# Mutating a minibinder against a ferric uptake regulation protein

The starting design is a 72-residue minibinder with three helices, modelled against the ferric uptake regulation protein from Comamonadaceae. All structures here are predictions, and every effect reported comes from a computed assessment of the interface rather than from measurement.

Target: MKPTARTTARSAPSPASDEARTTHDRPPHGERATRQRAAIRAVLQREARPLSPPEVLSAAQQLVPGLGIATVYRNLKAMVEAGELSPVPLPGDRLYYELAHQAEHHHHHFRCQHCEKVFDVHGCNDTFARLLPEGFVLQSHDITLYGLCSACSGSGAAK

Starting design: SMRRSRKRYLRKEFAEQRARFAAENPGKSEEELKELLREFMEKYLEEDLGDFPDEEPEIVEIYHEALDEYLQ

Predicted complex (target, then binder):
């Protein structure tokens, strides 16, 4: 039985490289690899919020049918190592990714407890030091808010 | 950790595919569904890696480990 559950979208036509083949062998999949990373980057740019690897996969598959989760992880790792992405670790073994320039400002996150999407939340109350015991010095903070996003709060999922 | 996060997301994917197989194959036993899922997920990984045969070994290790744990 041939798997069809990759959630494959209709393939965009693969542009044939117009480059003449050189005397140096180029892997046959180099053009595909370039399209795969470009699709992943485009998805992160379009959504402009932290995405989970499954969110990246689902959206990028619309641009490059047949994209798989191992390829997504490889590209996310490489893009973090290159400084293009910032990882956003959240409690419960959740790891999201966003463009590094979107992470340049100190900001917080909101995670919808129904759909699990993560959003950037701007604005910060600098009074957090008042929560510390006497003699403690606040050097940094990182806040995650939890609740229902607008789409999920209107769905009737709440009590 | 990155390892636990990857397994978390993989388990969700495995569960979604298992639900699809169960809906499409209502007469199959639990063991038959597990075999369908293993075959599908191994083929999926093989096709995924085909573009980069020297893929990061940790990614493949985590995938197989998560699949084995899920199918126990």
């Amino acid at each position: 039985m041939k798997p069809t559950a990759r959630t494959t979208a209709r393939s965009a036509p693969s542009p044939a490289s117009d480059e003449a083949r050189t005397t140096h062998d180029r892997p046959p999949h180099g053009e595909r690899a370039t399209r795969q990373r470009a699709a992943i980057r485009a998805v992160l740019q379009r959504e402009a919020r932290p995405l989970s690897p499954p969110e990246v996969l689902s959206a990028a598959q619309q641009l490059v049918p047949g994209l798989g989760i191992a390829t997504v992880y490889r590209n996310l790792k490489a893009m973090v190592e290159a400084g293009e992405l910032s990882p956003v670790p959240l409690p419960g073994d959740r790891l999201y990714y966003e463009l590094a320039h979107q992470a340049e400002h100190h900001h917080h996150h909101f995670r919808c407890q129904h759909c699990e999407k993560v959003f950037d939340v701007h604005g910060c109350n600098d009074t957090f030091a008042r929560l510390l015991p006497e003699g403690f010095v606040l050097q940094s903070h990182d806040i995650t808010l939890y609740g229902l996003c607008s789409a999920c709060s209107g769905s009737g999922a709440a009590k | 950790s990155m390892r636990r996060s990857r397994k978390r997301y993989l388990r969700k994917e495995f569960a979604e595919q298992r639900a699809r197989f169960a809906a499409e194959n209502p007469g199959k036993s639990e063991e038959e569904l597990k075999e369908l899922l293993r075959e599908f997920m191994e083929k999926y990984l093989e096709e995924d890696l085909g573009d980069f045969p020297d893929e990061e070994p940790e990614i493949v290790e985590i995938y197989h480990e998560a699949l084995d744990e899920y199918l126990q």

In the binder's first helix, Arg4 forms a salt bridge with target Asp93, Ser5 hydrogen bonds to the backbone of target Asp93 and Leu95, and Arg6 lies against target Tyr73. Asp48, in the second helix, hydrogen bonds to the target backbone from Ile69 to Thr71. Phe52, in the following loop, meets target His29, Ala33 and Arg74, while Ile59 in the third helix rests on target Ala70, Tyr73 and Arg74.

Each round mutates the best design so far, called the baseline, and is compared with it.

## 1. Lys43 to Arg and Glu46 to Arg

Set against the starting design, this variant is predicted to be a stronger binder. Both positions lie in the second helix, and neither holds a lasting contact with the target before or after. The binder becomes more positive, but the contacts do not explain the gain. Both mutations enter the baseline.

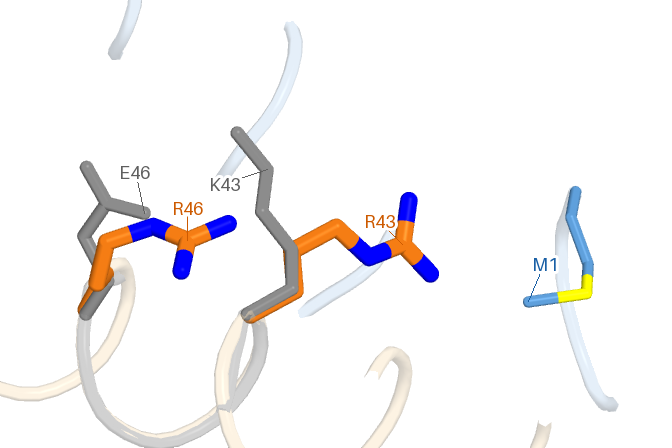
Lys43 to Arg and Glu46 to Arg with target Met1, the old binder overlaid on the new pose; old side chains are gray, new ones orange and target residues blue. The close-ups each come from a single predicted structure, whose polar contacts are dashed; the text counts only contacts that most of the models share.

## 2. Ser5 to Asp and Phe52 to Tyr

These mutations likely make the binder far looser than the baseline. Asp5 keeps the hydrogen bond to the backbone of target Leu95, trades the one to Asp93 for one to Tyr73, and leans on Leu95. Phe52 touches only target His29 in this baseline; Tyr52 hydrogen bonds to it and also reaches Ala33 and Arg74.

However, the binder moves, separating its Arg8 from target Asp93 and its Tyr9 from target Ser52. This disturbance of the first helix may outweigh the new contacts. Neither mutation is kept.

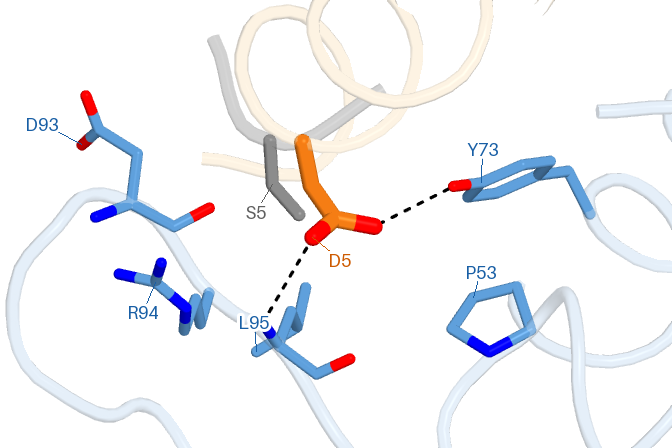
Ser5 to Asp with target Pro53, Tyr73, Asp93, Arg94 and Leu95.

## 3. Glu16 to Gly and Glu47 to His

In the prediction, this variant performs worse than the baseline. Neither position engages the target consistently in either form, and the only new contact joins binder Tyr44 to target Gly68. Glycine may destabilize the first helix, but the contacts offer no explanation. The pair is dropped.

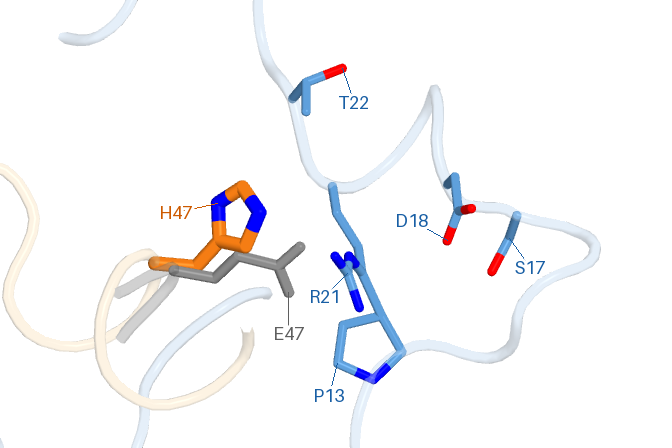
Glu47 to His with target Pro13, Ser17, Asp18, Arg21 and Thr22.

## 4. Phe52 to Tyr and Pro53 to Leu

The model suggests that these loop mutations leave affinity higher than before. Tyr52 extends the ring's contacts from target His29 to Ala33 and Arg74, while Leu53, like the proline, stays clear of the target. Binder Glu56 and Glu58 gain salt bridges to target Arg74 and Lys77, respectively.

Tyr52 is also part of the large loss in round 2, so its context appears to matter. Removing the proline may let the loop settle against this basic surface. Both mutations are carried forward.

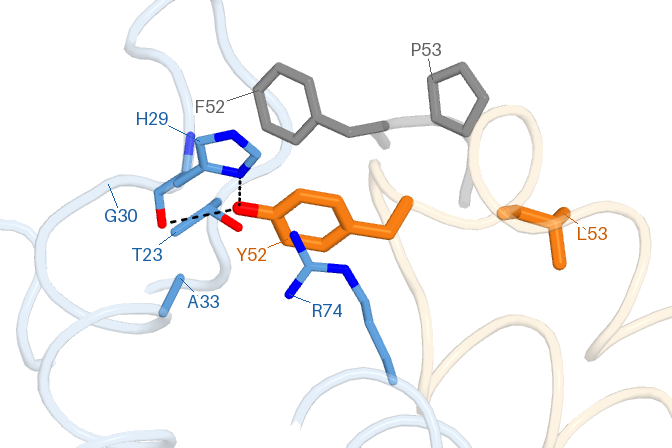
Phe52 to Tyr and Pro53 to Leu with target Thr23, His29, Gly30, Ala33 and Arg74.

## 5. Ser5 to Asp and Arg6 to Phe

This variant's predicted affinity comes out ahead of the baseline. Arg6 touches only target Tyr73, whereas Phe6 covers Ile69, Ala70 and Tyr73, a largely nonpolar patch suited to an aromatic ring. Asp5 again hydrogen bonds to target Tyr73 and the Leu95 backbone. As the binder repositions, its Met2 moves from target Leu95 to Tyr73 and Lys77, and its Tyr9 exchanges target Ser52 and Pro53 for Ile69.

Because Asp5 and Tyr52 fare badly together in round 2, Phe6 is a plausible contributor, though it is not tested alone. Both mutations join the baseline.

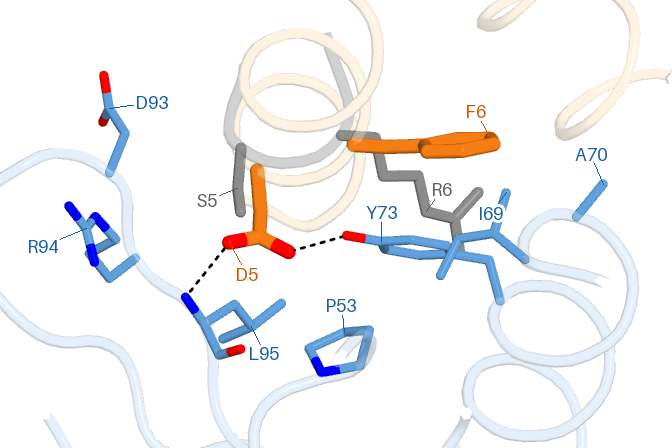
Ser5 to Asp and Arg6 to Phe with target Pro53, Ile69, Ala70, Tyr73 and Asp93 to Leu95, the old binder overlaid on the new pose.

## 6. Arg20 to Tyr and Phe40 to Leu

All told, this variant is expected to bind no differently from the baseline. Position 20, in the first helix, only grazes the target's N-terminal tail with either side chain. In the second helix, Leu40 gives up the phenylalanine's contact with target Ala9, and Glu47 leaves target Pro13. These tail contacts seem to add little. The baseline stands.

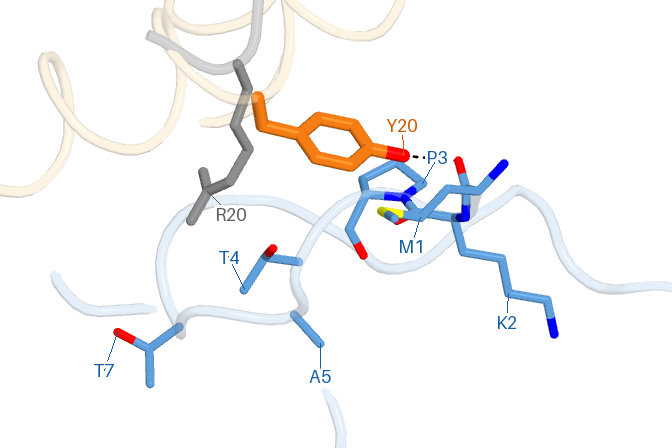
Arg20 to Tyr with target Met1 to Ala5 and Thr7.

## 7. Phe40 to Val and Glu58 to Ser

This variant is predicted to be an equivalent binder to the baseline. Val40 also loses target Ala9. Ser58, in the third helix, is short and uncharged and cannot keep the salt bridge to target Lys77, which suggests that the bridge is dispensable. Neither mutation is retained.

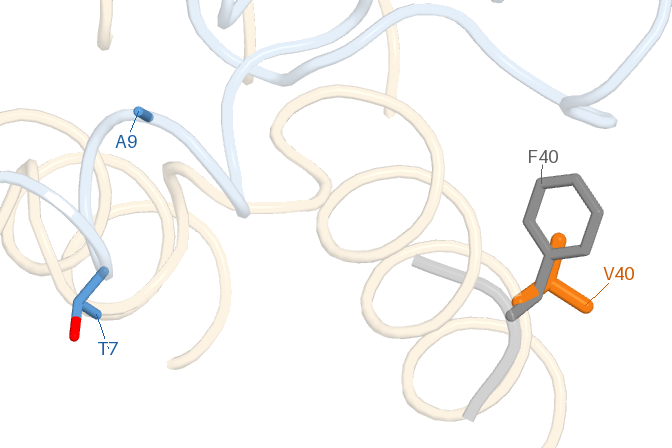
Phe40 to Val with target Thr7 and Ala9.

## 8. Arg43 to Ala and Glu47 to Ser

These mutations likely make the binder neither tighter nor looser. Ala43 loses the arginine's faint contact with target Ala12, and Ser47 leaves target Pro13 and merely brushes Arg32. Long charged side chains appear unnecessary at these two positions. The baseline is unchanged.

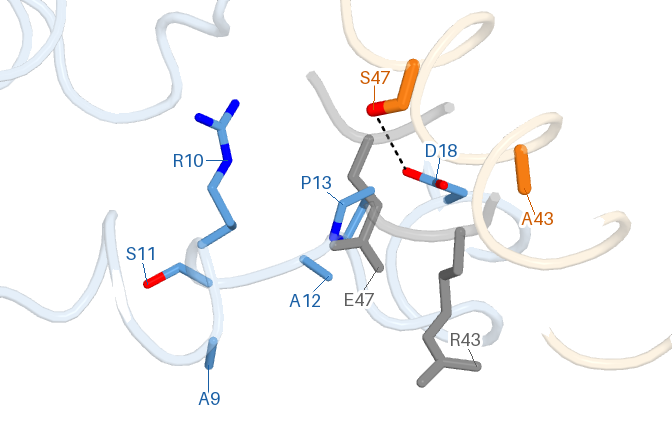
Glu47 to Ser and Arg43 to Ala with target Ala9 to Pro13 and Asp18.

## 9. Arg4 to Phe and Arg46 to Glu

As modelled, this variant performs on par with the baseline. Arg4 rests against target Asp93, by now without a salt bridge, and Phe4 makes the same contact. Position 46 stays out of the interface when returned to glutamate. Neither positive charge seems essential, and the mutations are set aside.

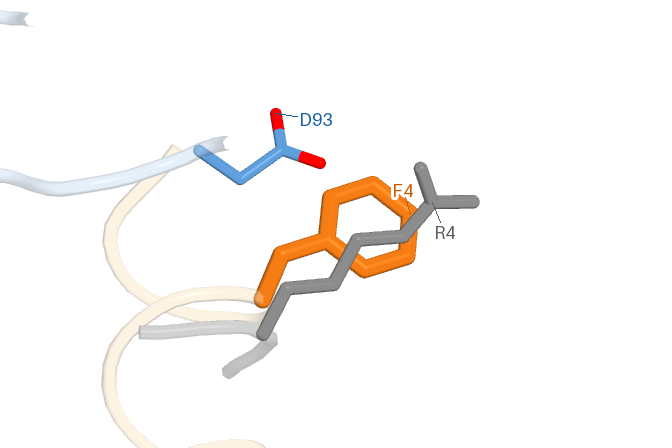
Arg4 to Phe with target Asp93.

## 10. Phe6 to Tyr and Glu47 to Asp

The model suggests that this pair leaves affinity where it was. Tyr6 retains target Ile69 and Tyr73 but not Ala70, so either ring appears to serve. Asp47 leaves target Pro13 and sits near the similarly negative Asp18, while binder Tyr52 gains a hydrogen bond to target His29. The baseline remains.

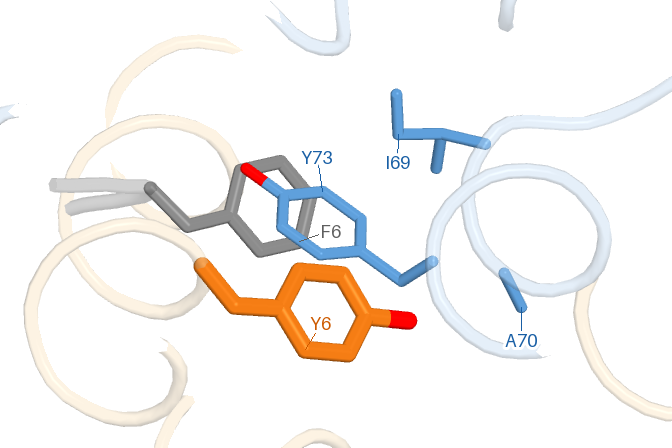
Phe6 to Tyr with target Ile69, Ala70 and Tyr73.

## 11. Tyr9 to Ala and Gln17 to Glu

The computed affinity of this variant comes out even with the baseline. In the first helix, Ala9 gives up target Pro54 and Ile69 and touches Tyr73 instead; position 17 stays off the target. The binder resettles, with its Glu13 reaching target Ile69 and its Asp48 moving a backbone hydrogen bond from target Ile69 to Gly68. These adjustments may offset the missing ring. The pair is not adopted.

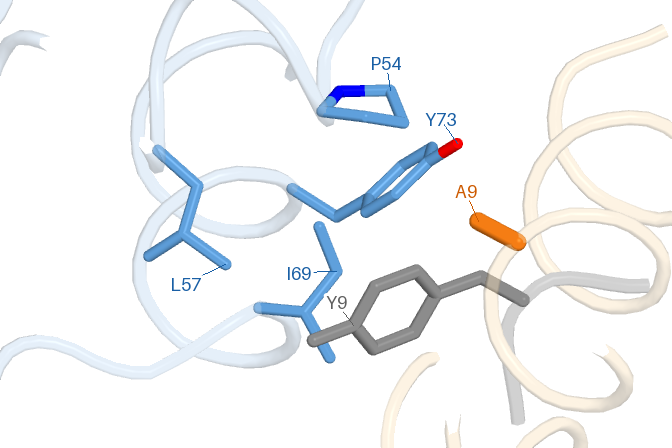
Tyr9 to Ala with target Pro54, Leu57, Ile69 and Tyr73.

## 12. Tyr52 to Lys and Ile59 to Lys

All told, this variant is predicted to bind far more weakly than the baseline. Lys52 loses target Ala33 and puts a positive charge beside Arg74. Lys59 keeps target Tyr73 and Arg74 but loses Ala70 and approaches the positive Lys77. Repulsion and poorer nonpolar packing probably both contribute, and a new salt bridge from binder Glu56 to target Arg74 does not compensate. The two lysines' effects cannot be separated, and both are discarded.

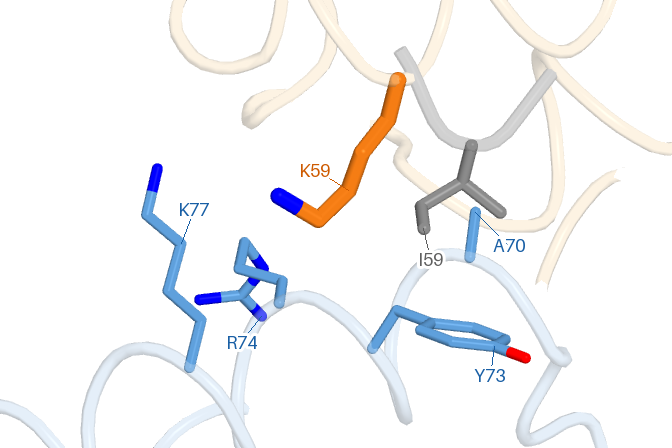
Ile59 to Lys with target Ala70, Tyr73, Arg74 and Lys77.

## 13. Glu47 to Asp and Leu49 to Ile

The prediction makes this variant an equivalent binder to the baseline. Asp47 drops the contact with target Pro13. Ile49, in the second helix, keeps the leucine's contact with target Ala70 and adds Thr71, and binder Asp51 forms a salt bridge with target Arg32. The additions bring no evident benefit, and the baseline holds.

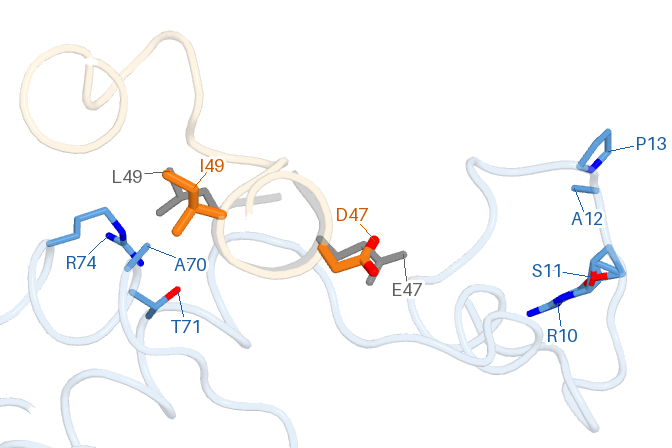
Leu49 to Ile and Glu47 to Asp with target Arg10 to Pro13, Ala70, Thr71 and Arg74.

## 14. Glu47 to Tyr and Leu49 to Met

These mutations likely leave the binder about as tight as the baseline. Tyr47 only skims target Pro13, Arg32 and Gly66, while Met49 meets target Ala70 as leucine does. Position 49 seems to accept several nonpolar shapes. Neither mutation is taken forward.

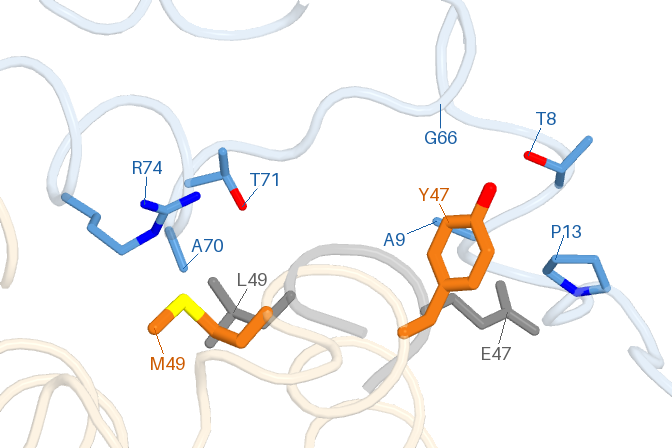
Glu47 to Tyr and Leu49 to Met with target Thr8, Ala9, Pro13, Gly66, Ala70, Thr71 and Arg74.

## 15. Phe6 to Ile and Glu58 to Val

This variant performs worse than the baseline in the model. Ile6 keeps target Tyr73 but no longer reaches Ile69 or Ala70. Val58 and binder Met2 both lose target Lys77, although binder Glu55 and Glu56 gain salt bridges to target Arg74. Since round 7 tolerates losing the Glu58 bridge, removal of the ring is the likelier cause, though valine may also contribute. The pair is rejected.

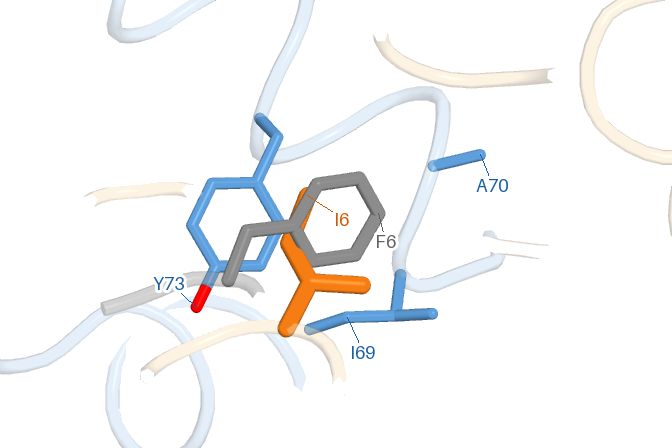
Phe6 to Ile with target Ile69, Ala70 and Tyr73.

## 16. Arg43 to Lys and Glu58 to Arg

The model suggests that affinity stays at the baseline level. Lys43 loses a marginal contact with target Ala12. Arg58 forfeits the salt bridge and only grazes target Lys77, which may be why the charge reversal is tolerated. Neither mutation is kept.

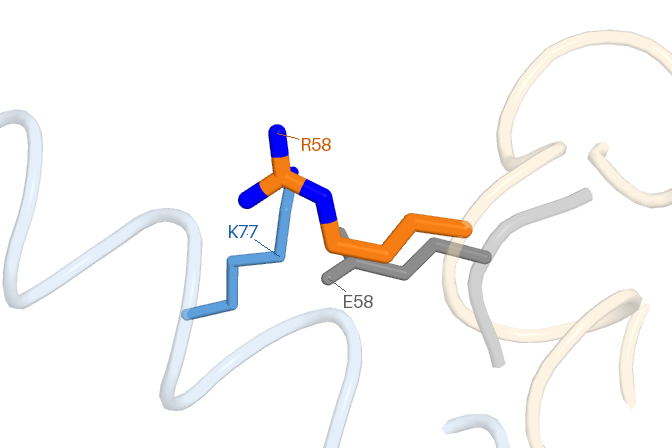
Glu58 to Arg with target Lys77.

## The best design

The best design comes from round 5 and carries Asp5, Phe6, Arg43, Arg46, Tyr52 and Leu53. It is predicted to bind far better than the starting design, with a confidently modelled interface.

Final design: SMRRDFKRYLRKEFAEQRARFAAENPGKSEEELKELLREFMERYLREDLGDYLDEEPEIVEIYHEALDEYLQ

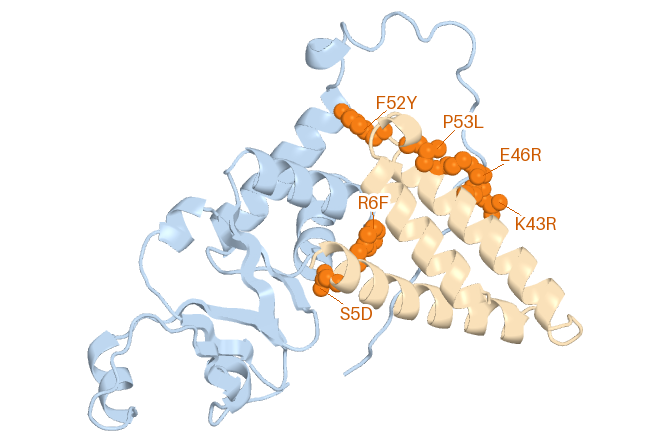
The final complex, with the target pale blue, the binder pale orange and side chains that differ from the start as orange spheres.

## What the target wants from a binder

The predictions favor covering target Ile69, Ala70, Tyr73 and Arg74 with aromatic and nonpolar side chains: phenylalanine or tyrosine at binder position 6, isoleucine at 59, and leucine, isoleucine or methionine at 49. Tyrosine at 52, paired with leucine at 53, extends the contact to target Ala33. Binder Asp5 hydrogen bonds to target Tyr73 and the Leu95 backbone, and binder Asp48 to the backbone from Ile69 to Thr71, although Asp5 helps only in combination and Asp48 is never varied.

Binder positions 4, 9, 20, 40, 43 and 46 tolerate the substitutions tried on the best design, and neither the tail contacts nor the Glu58 salt bridge appears necessary. The predictions disfavor lysines at 52 and 59 beside target Arg74 and Lys77, and Asp5 with Tyr52 while Arg6 and Pro53 remain. Less certainly, because each comes with a second mutation, they argue against removing the ring at 6 or placing glycine at 16 in the first helix.